Minibinder variants against a YokE-like PH domain

The target is a YokE-like PH domain-containing protein from Bacillota.

Target sequence: MSLIAQHPYIKIERKVTSIEQYDIEHQRVIYLYTDKVVTQNRVFPMDDVMDFSFRKIADKGGILYLHTLKGVYTYTVKSSPEAFISAYRAYFK

Starting binder: DDDPEGNIDLPLGVYEEAAREVLARFPEVDAEAVIREMRRRARGGRLSVRYLHEALFTVYRRQIRGLSRRERRRLRPIMGEIMRRIFELILEQ

Computed backbone of the complex, before any changes:
Amino acid sequence: MSLIAQHPYIKIERKVTSIEQYDIEHQRVIYLYTDKVVTQNRVFPMDDVMDFSFRKIADKGGILYLHTLKGVYTYTVKSSPEAFISAYRAYFK
Amino acid sequence: DDDPEGNIDLPLGVYEEAAREVLARFPEVDAEAVIREMRRRARGGRLSVRYLHEALFTVYRRQIRGLSRRERRRLRPIMGEIMRRIFELILEQ
């Protein structure tokens, strides 16, 4: 099995105490292999993966959507995942 | 984190309008069957993205019965595009 593409994403964890609220930003990567998509906490068999899409929200960032049989998974990205999405579509469409 | 996006709870009619608009361009998929499966899953006149996906996959699985592996492979990216386009219209609400 071969790595086709990858793209960085972040996960914001909000901390709330009795006196303050603050965010912790976790750096993560989504990986596209020939047979699967791999994220920090999940492996998607390629048979379950139907498409990706991107909603631009900021200058270069936004939300990467992974469309699966079970629903849509979201990944906050700080840079355009167009190359990642194009790689998926070139290889599997 | 990495959990499916199960929200975007909207009136069923909003989902139906989006589905009809997209499916009009894809005669390979039985649009009326999709609408029926969406209605079956609605609660209180409302639907969510998860149940849209379940309706689409229920129809997809029914339609691929008896198809060759090559024919299923051809239809699969069409289903992915349908999911993506409907989701994009839903997000515009």

Every structure and binding effect described here is a computer prediction, not a measurement.

1. The first mutant combines H53M, F57Y and L91M. In the starting binder, His53 hydrogen-bonds to the backbone of target Thr68 and rests on Gly71, while binder Phe57 and Leu91 lie against target Leu69 and Tyr65, respectively. The mutant ranks lower, so the start remains the running best. Tyr57 still meets target Leu69, but both methionines only graze the target. Losing the hydrogen bond and close packing may be responsible, though the three mutations cannot be judged separately.

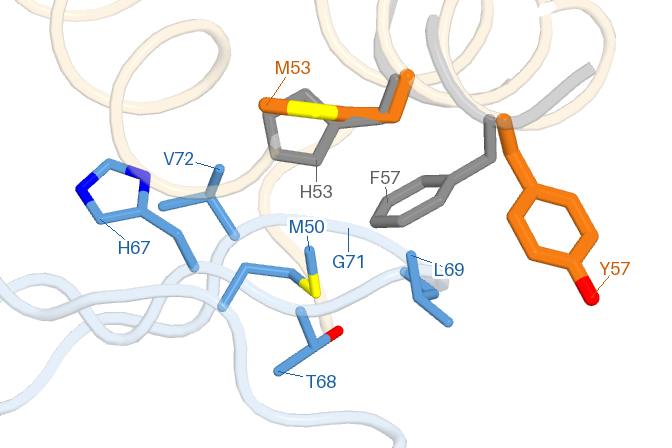
H53M and F57Y near target Thr68, Leu69 and Gly71, with old side chains in gray, new ones in orange and target residues in blue. Here and below, any dashes link polar atoms that lie close in one sampled model; the text goes by what most predictions agree on, which may be fewer bonds.

2. R76K changes an arginine in the binder's fourth helix that hydrogen-bonds to the backbone of target Met46 and Val49 and leans on Met50. The modelled interaction gets much stronger, and this mutant becomes the running best. Lysine keeps those contacts and also settles against target Asp47. Its compact charged tip may fit among the backbone carbonyls better than arginine's broad guanidinium group.

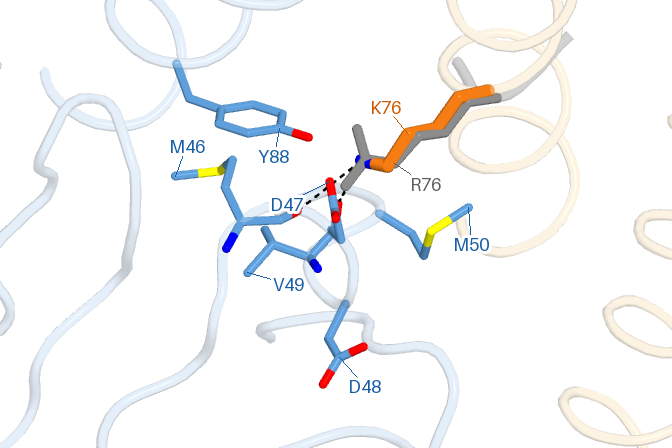
R76K beside target Met46, Asp47, Val49 and Met50.

3. Farther along that helix, R84Y replaces an arginine that forms a salt bridge with target Asp51 and touches Ser53, His67 and the similarly charged Arg89. The mutant comes out far behind in the prediction. Tyrosine touches the same residues but cannot form the salt bridge, suggesting that pairing with target Asp51 matters more than relieving repulsion from Arg89.

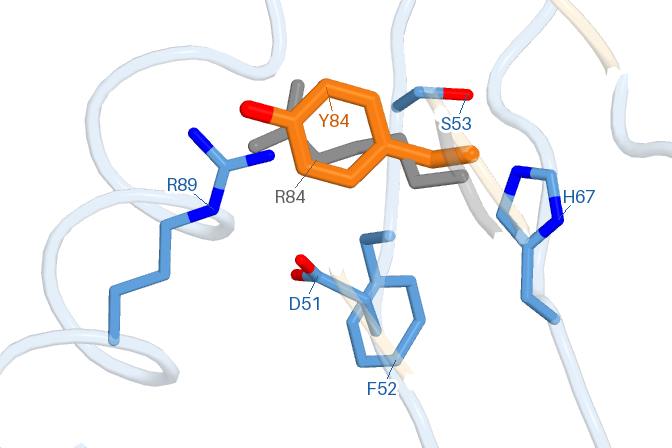
R84Y among target Asp51, Ser53, His67 and Arg89.

4. E81W, R84W and F87Y all fall in the fourth helix. Binder Glu81 hardly reaches the target, Arg84 pairs with target Asp51, and binder Phe87 sits against target Tyr65, His67 and Val72. This mutant ranks far lower. It has no reliably predicted binding position, so its contacts cannot be read. Removing the salt bridge while adding bulk is one possible cause.

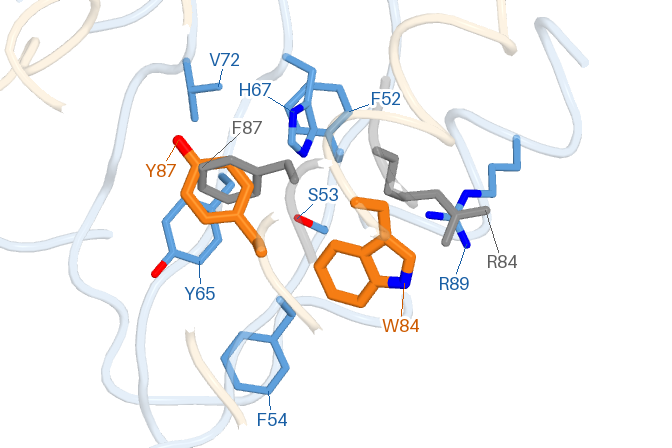
R84W and F87Y overlaid on the running best's pose, near target Ser53, Tyr65, His67 and Val72.

5. R84L puts an aliphatic side chain in place of the arginine that pairs with target Asp51. The result is expected to be a much weaker binder. Leucine touches target Asp51 and His67 but offers the carboxylate neither a charge nor a hydrogen bond. As with tyrosine, simply covering this patch seems insufficient.

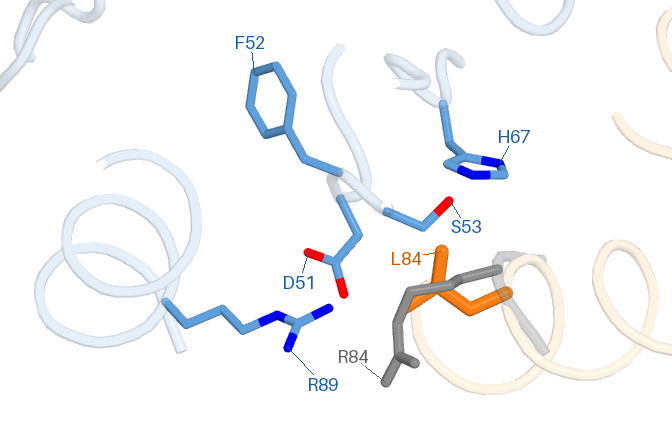
R84L with target Asp51, Ser53 and His67.

6. H53F alters the binder's third helix, where His53 rests on target Gly71 in the running best. The mutation is predicted to weaken binding sharply. Phenylalanine lies against target Val72 instead, and the backbone of binder Pro77 loses its hydrogen bond to target Lys93. The site may prefer a ring with a polar group, although the contacts do not fully explain so large a drop.

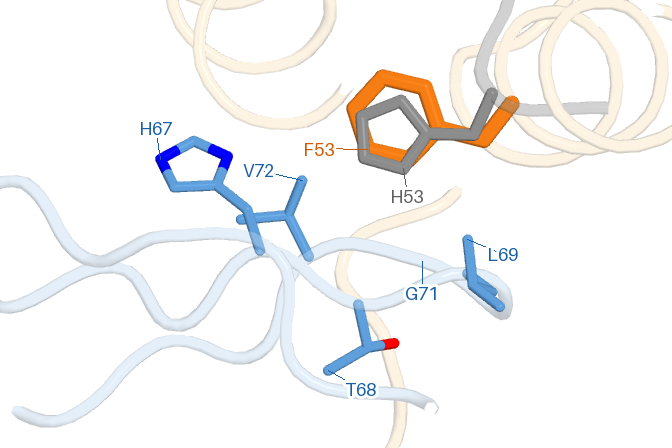
H53F near target His67, Gly71 and Val72.

7. E92S shortens a residue near the binder's C-terminus that has no lasting contact with the target. The ranking is essentially unchanged, and the mutation is not kept. Serine also stays clear of the target, which probably explains why the lost charge matters little.

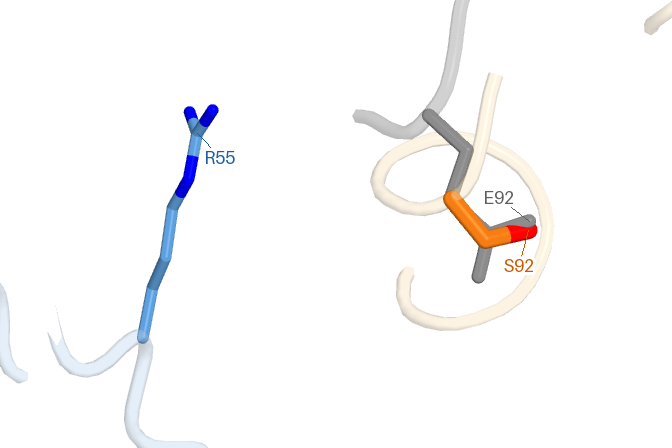
E92S with target Arg55.

8. G6V adds a side chain in the binder's N-terminal loop, where Gly6 makes no consistent target contact. The mutant ranks higher and becomes the running best, carrying G6V and R76K. Val6 nestles against target Tyr65 and Val72, and its backbone hydrogen-bonds to that of Val72. Nearby, binder Asp3 gains hydrogen bonds to target Thr39 and Tyr75. Valine is hydrophobic and favors an extended backbone, so it may both cover this patch and steady the loop along the target's strand.

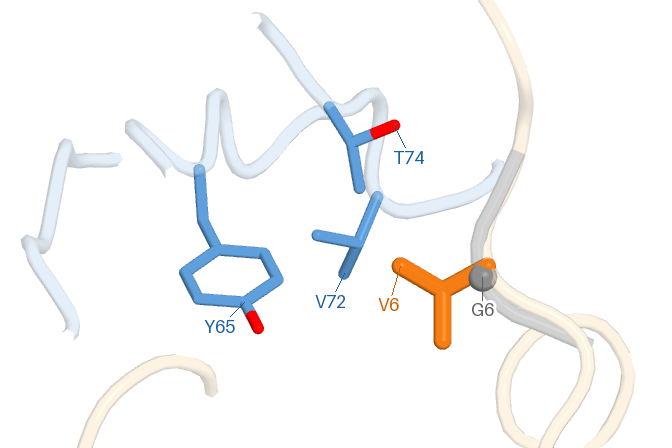
G6V beside target Tyr65, Val72 and Thr74.

9. R61L swaps out a third-helix arginine that does not steadily touch the target. The prediction comes out about level, and the running best stays as it is. Leucine makes no lasting contact either. Some polar contacts shift in the binder's N-terminal loop, with no apparent net benefit.

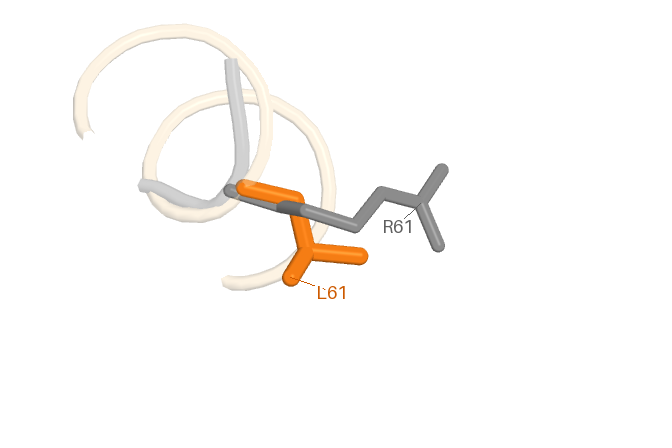
R61L on the binder, with no target residue close enough to draw.

10. This mutant joins R61L with E17R and F57G. Of the three old residues, only Phe57 touches the target, at Leu69 and Lys70. The combination comes out ahead in the prediction, and all three mutations enter the running best. Gly57 only brushes target Leu69, but binder Leu61 now lies against it, while Arg17 stays out of the interface. Binder His53 gains a hydrogen bond to target His67 in place of one to the Thr68 backbone, and binder Tyr60 reaches target Met50. Since R61L alone changes little, removing the phenyl ring may let the third helix settle differently, but no single mutation can take the credit.

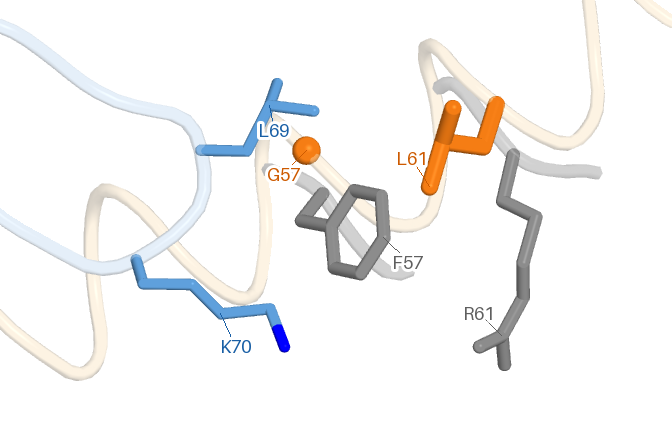
F57G and R61L near target Leu69 and Lys70.

11. Next come D1N, H53Y and P77A. Binder Asp1 makes a backbone hydrogen bond to target Asn41; binder His53 bonds to target His67 and touches Gly71 and Val72; binder Pro77 grazes target Lys93. The modelled interaction gets much weaker. Tyr53 lies against target Met50 and Leu69, binder Asn1 loses the hydrogen bond, and Ala77 meets target Lys93. Binder Val6 also loses its packing against target Tyr65 and Val72. The binder appears to have shifted, though it is unclear which mutation moves it.

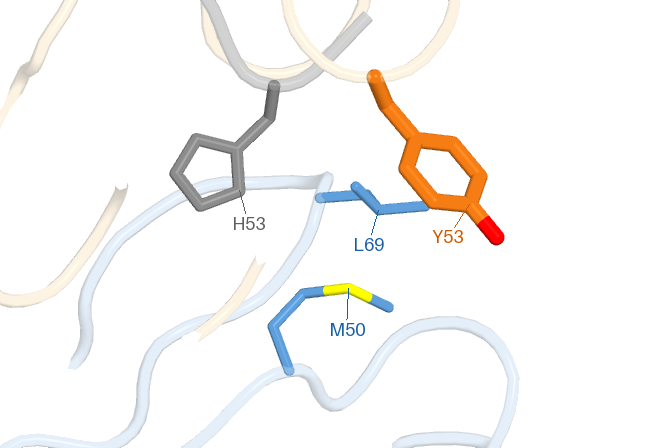
H53Y near target Met50 and Leu69, with the running best overlaid on the mutant's pose.

12. V6T, K76L and R84H affect three separate patches. Val6 lies against target Tyr65 and Val72, Lys76 bonds to the backbone of target Met46 and Val49, and Arg84 pairs with target Asp51. Together the mutations are predicted to weaken binding greatly. Thr6 keeps its backbone bond to target Val72 but leaves Tyr65. Leu76 retains only target Met50, and His84 only target Ser53. Losing both polar anchors of the fourth helix is a plausible cause, although their effects are not isolated here.

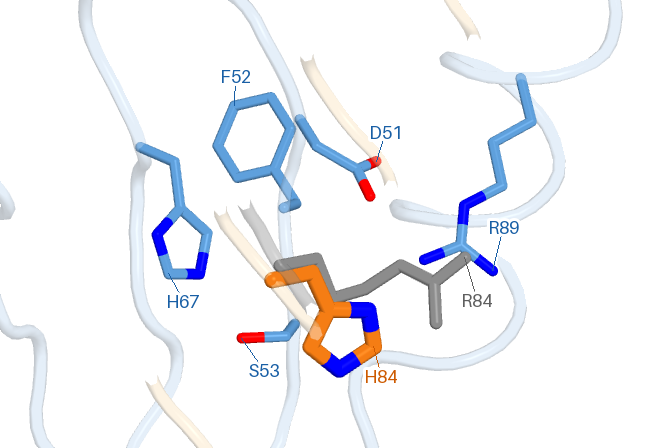
R84H among target Asp51, Ser53, His67 and Arg89.

13. R84T places a small polar residue where arginine forms the salt bridge with target Asp51 and touches Ser53 and Arg89. The mutant ranks about the same and is not carried forward. Threonine gives up that packing but hydrogen-bonds to target Asp51. Tyrosine and leucine, tried on an earlier running best, make no such bond. The position therefore seems to need a polar link to the aspartate, which need not be a salt bridge.

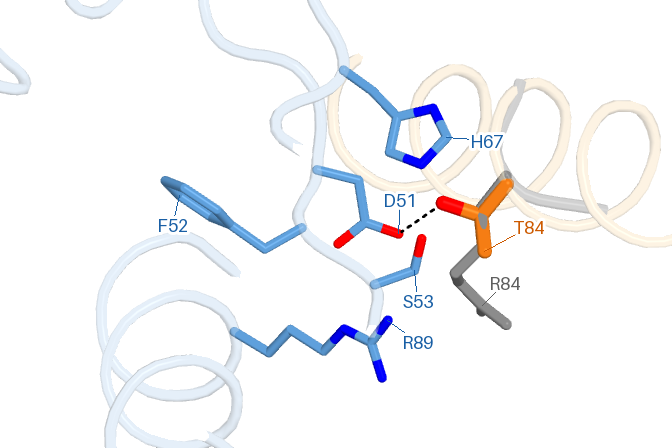
R84T with target Asp51, Ser53 and Arg89.

14. H53Y returns, now with F26Y and E81R. Binder Phe26 is outside the interface, Glu81 skims target Asp51, and binder His53 engages target His67, Gly71 and Val72. Predicted binding hardly changes, so the running best stands. Tyr53 reproduces the histidine's contacts, including the hydrogen bond to target His67, while Tyr26 and Arg81 add nothing new. Tyrosine can apparently serve here when it keeps that bond, which it lacks in mutant 11 and which phenylalanine's side chain cannot make.

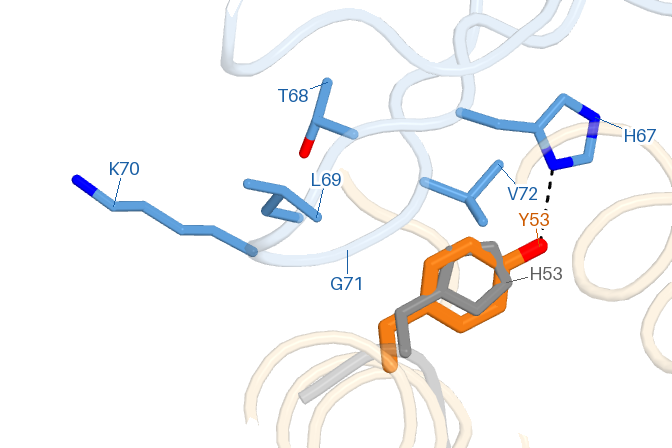
H53Y beside target His67, Gly71 and Val72.

15. E88L replaces a fourth-helix glutamate that only brushes target Ser53. The modelled interaction holds roughly steady, and the mutation is left out. Leucine has no persistent target contact, so this position probably contributes little with either side chain.

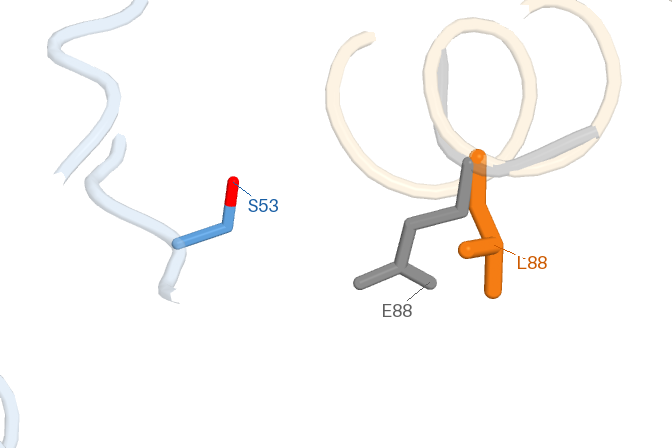
E88L near target Ser53.

16. P4Y, M79N and R84Y are made together. Binder Pro4 hydrogen-bonds through its backbone to target Thr74, Met79 rests on target Met50, and Arg84 pairs with target Asp51. This mutant is expected to be a far weaker binder. Tyr4 preserves the backbone bonding, but Asn79 scarcely reaches target Met50, and Tyr84 lies against target Ser53 and His67 with no bond to Asp51. The drop agrees with that of R84Y alone, and poorer hydrophobic packing at position 79 may add to it.

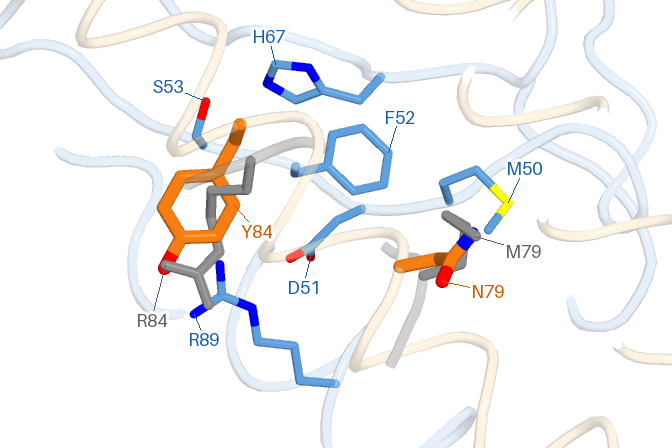
R84Y and M79N near target Met50, Asp51, Ser53 and His67.

The best design overall is mutant 10, which carries G6V, E17R, F57G, R61L and R76K. It ranks far higher than the start, and its interface is predicted with confidence.

Final binder: DDDPEVNIDLPLGVYERAAREVLARFPEVDAEAVIREMRRRARGGRLSVRYLHEALGTVYLRQIRGLSRRERRRLKPIMGEIMRRIFELILEQ

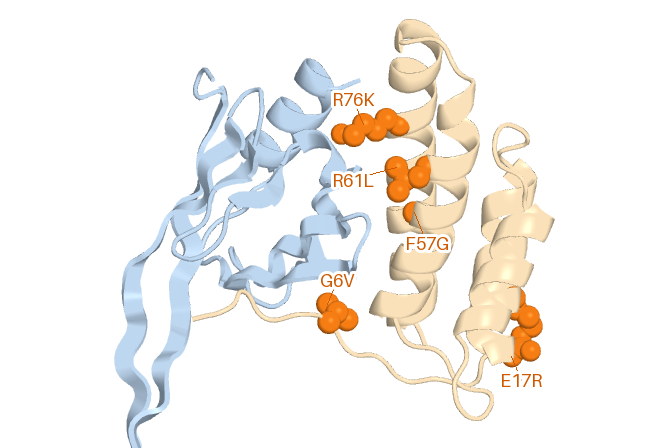
The final complex, with the target in pale blue, the binder in pale orange and side chains that differ from the start as orange spheres.

Against this target, the predictions favor two polar anchors on the binder's fourth helix. At position 76, lysine does much better than arginine beside the backbone of target Met46 and Val49. At position 84, the favored side chains bond to target Asp51, arginine through a salt bridge or threonine through a hydrogen bond. On the third helix, position 53 favors a ring that can hydrogen-bond to target His67: histidine, or less dependably tyrosine.

Around these anchors, the predictions favor hydrophobic cover. Valine at binder position 6 does better than glycine against target Tyr65 and Val72, a patch it shares with binder Phe87 and Leu91, while the loop's backbone bonds to target Val72 and Thr74. Binder Tyr60, Leu61, Met79 and Met83 cover target Met50 and Leu69, although the benefit of Gly57 and Leu61 appears only in combination, alongside Arg17.

The changes tried at binder positions 88 and 92 make little predicted difference. The ones to avoid are phenylalanine at 53, leucine or tyrosine at 84, and combinations that strip the polar anchors of their bonds to the target.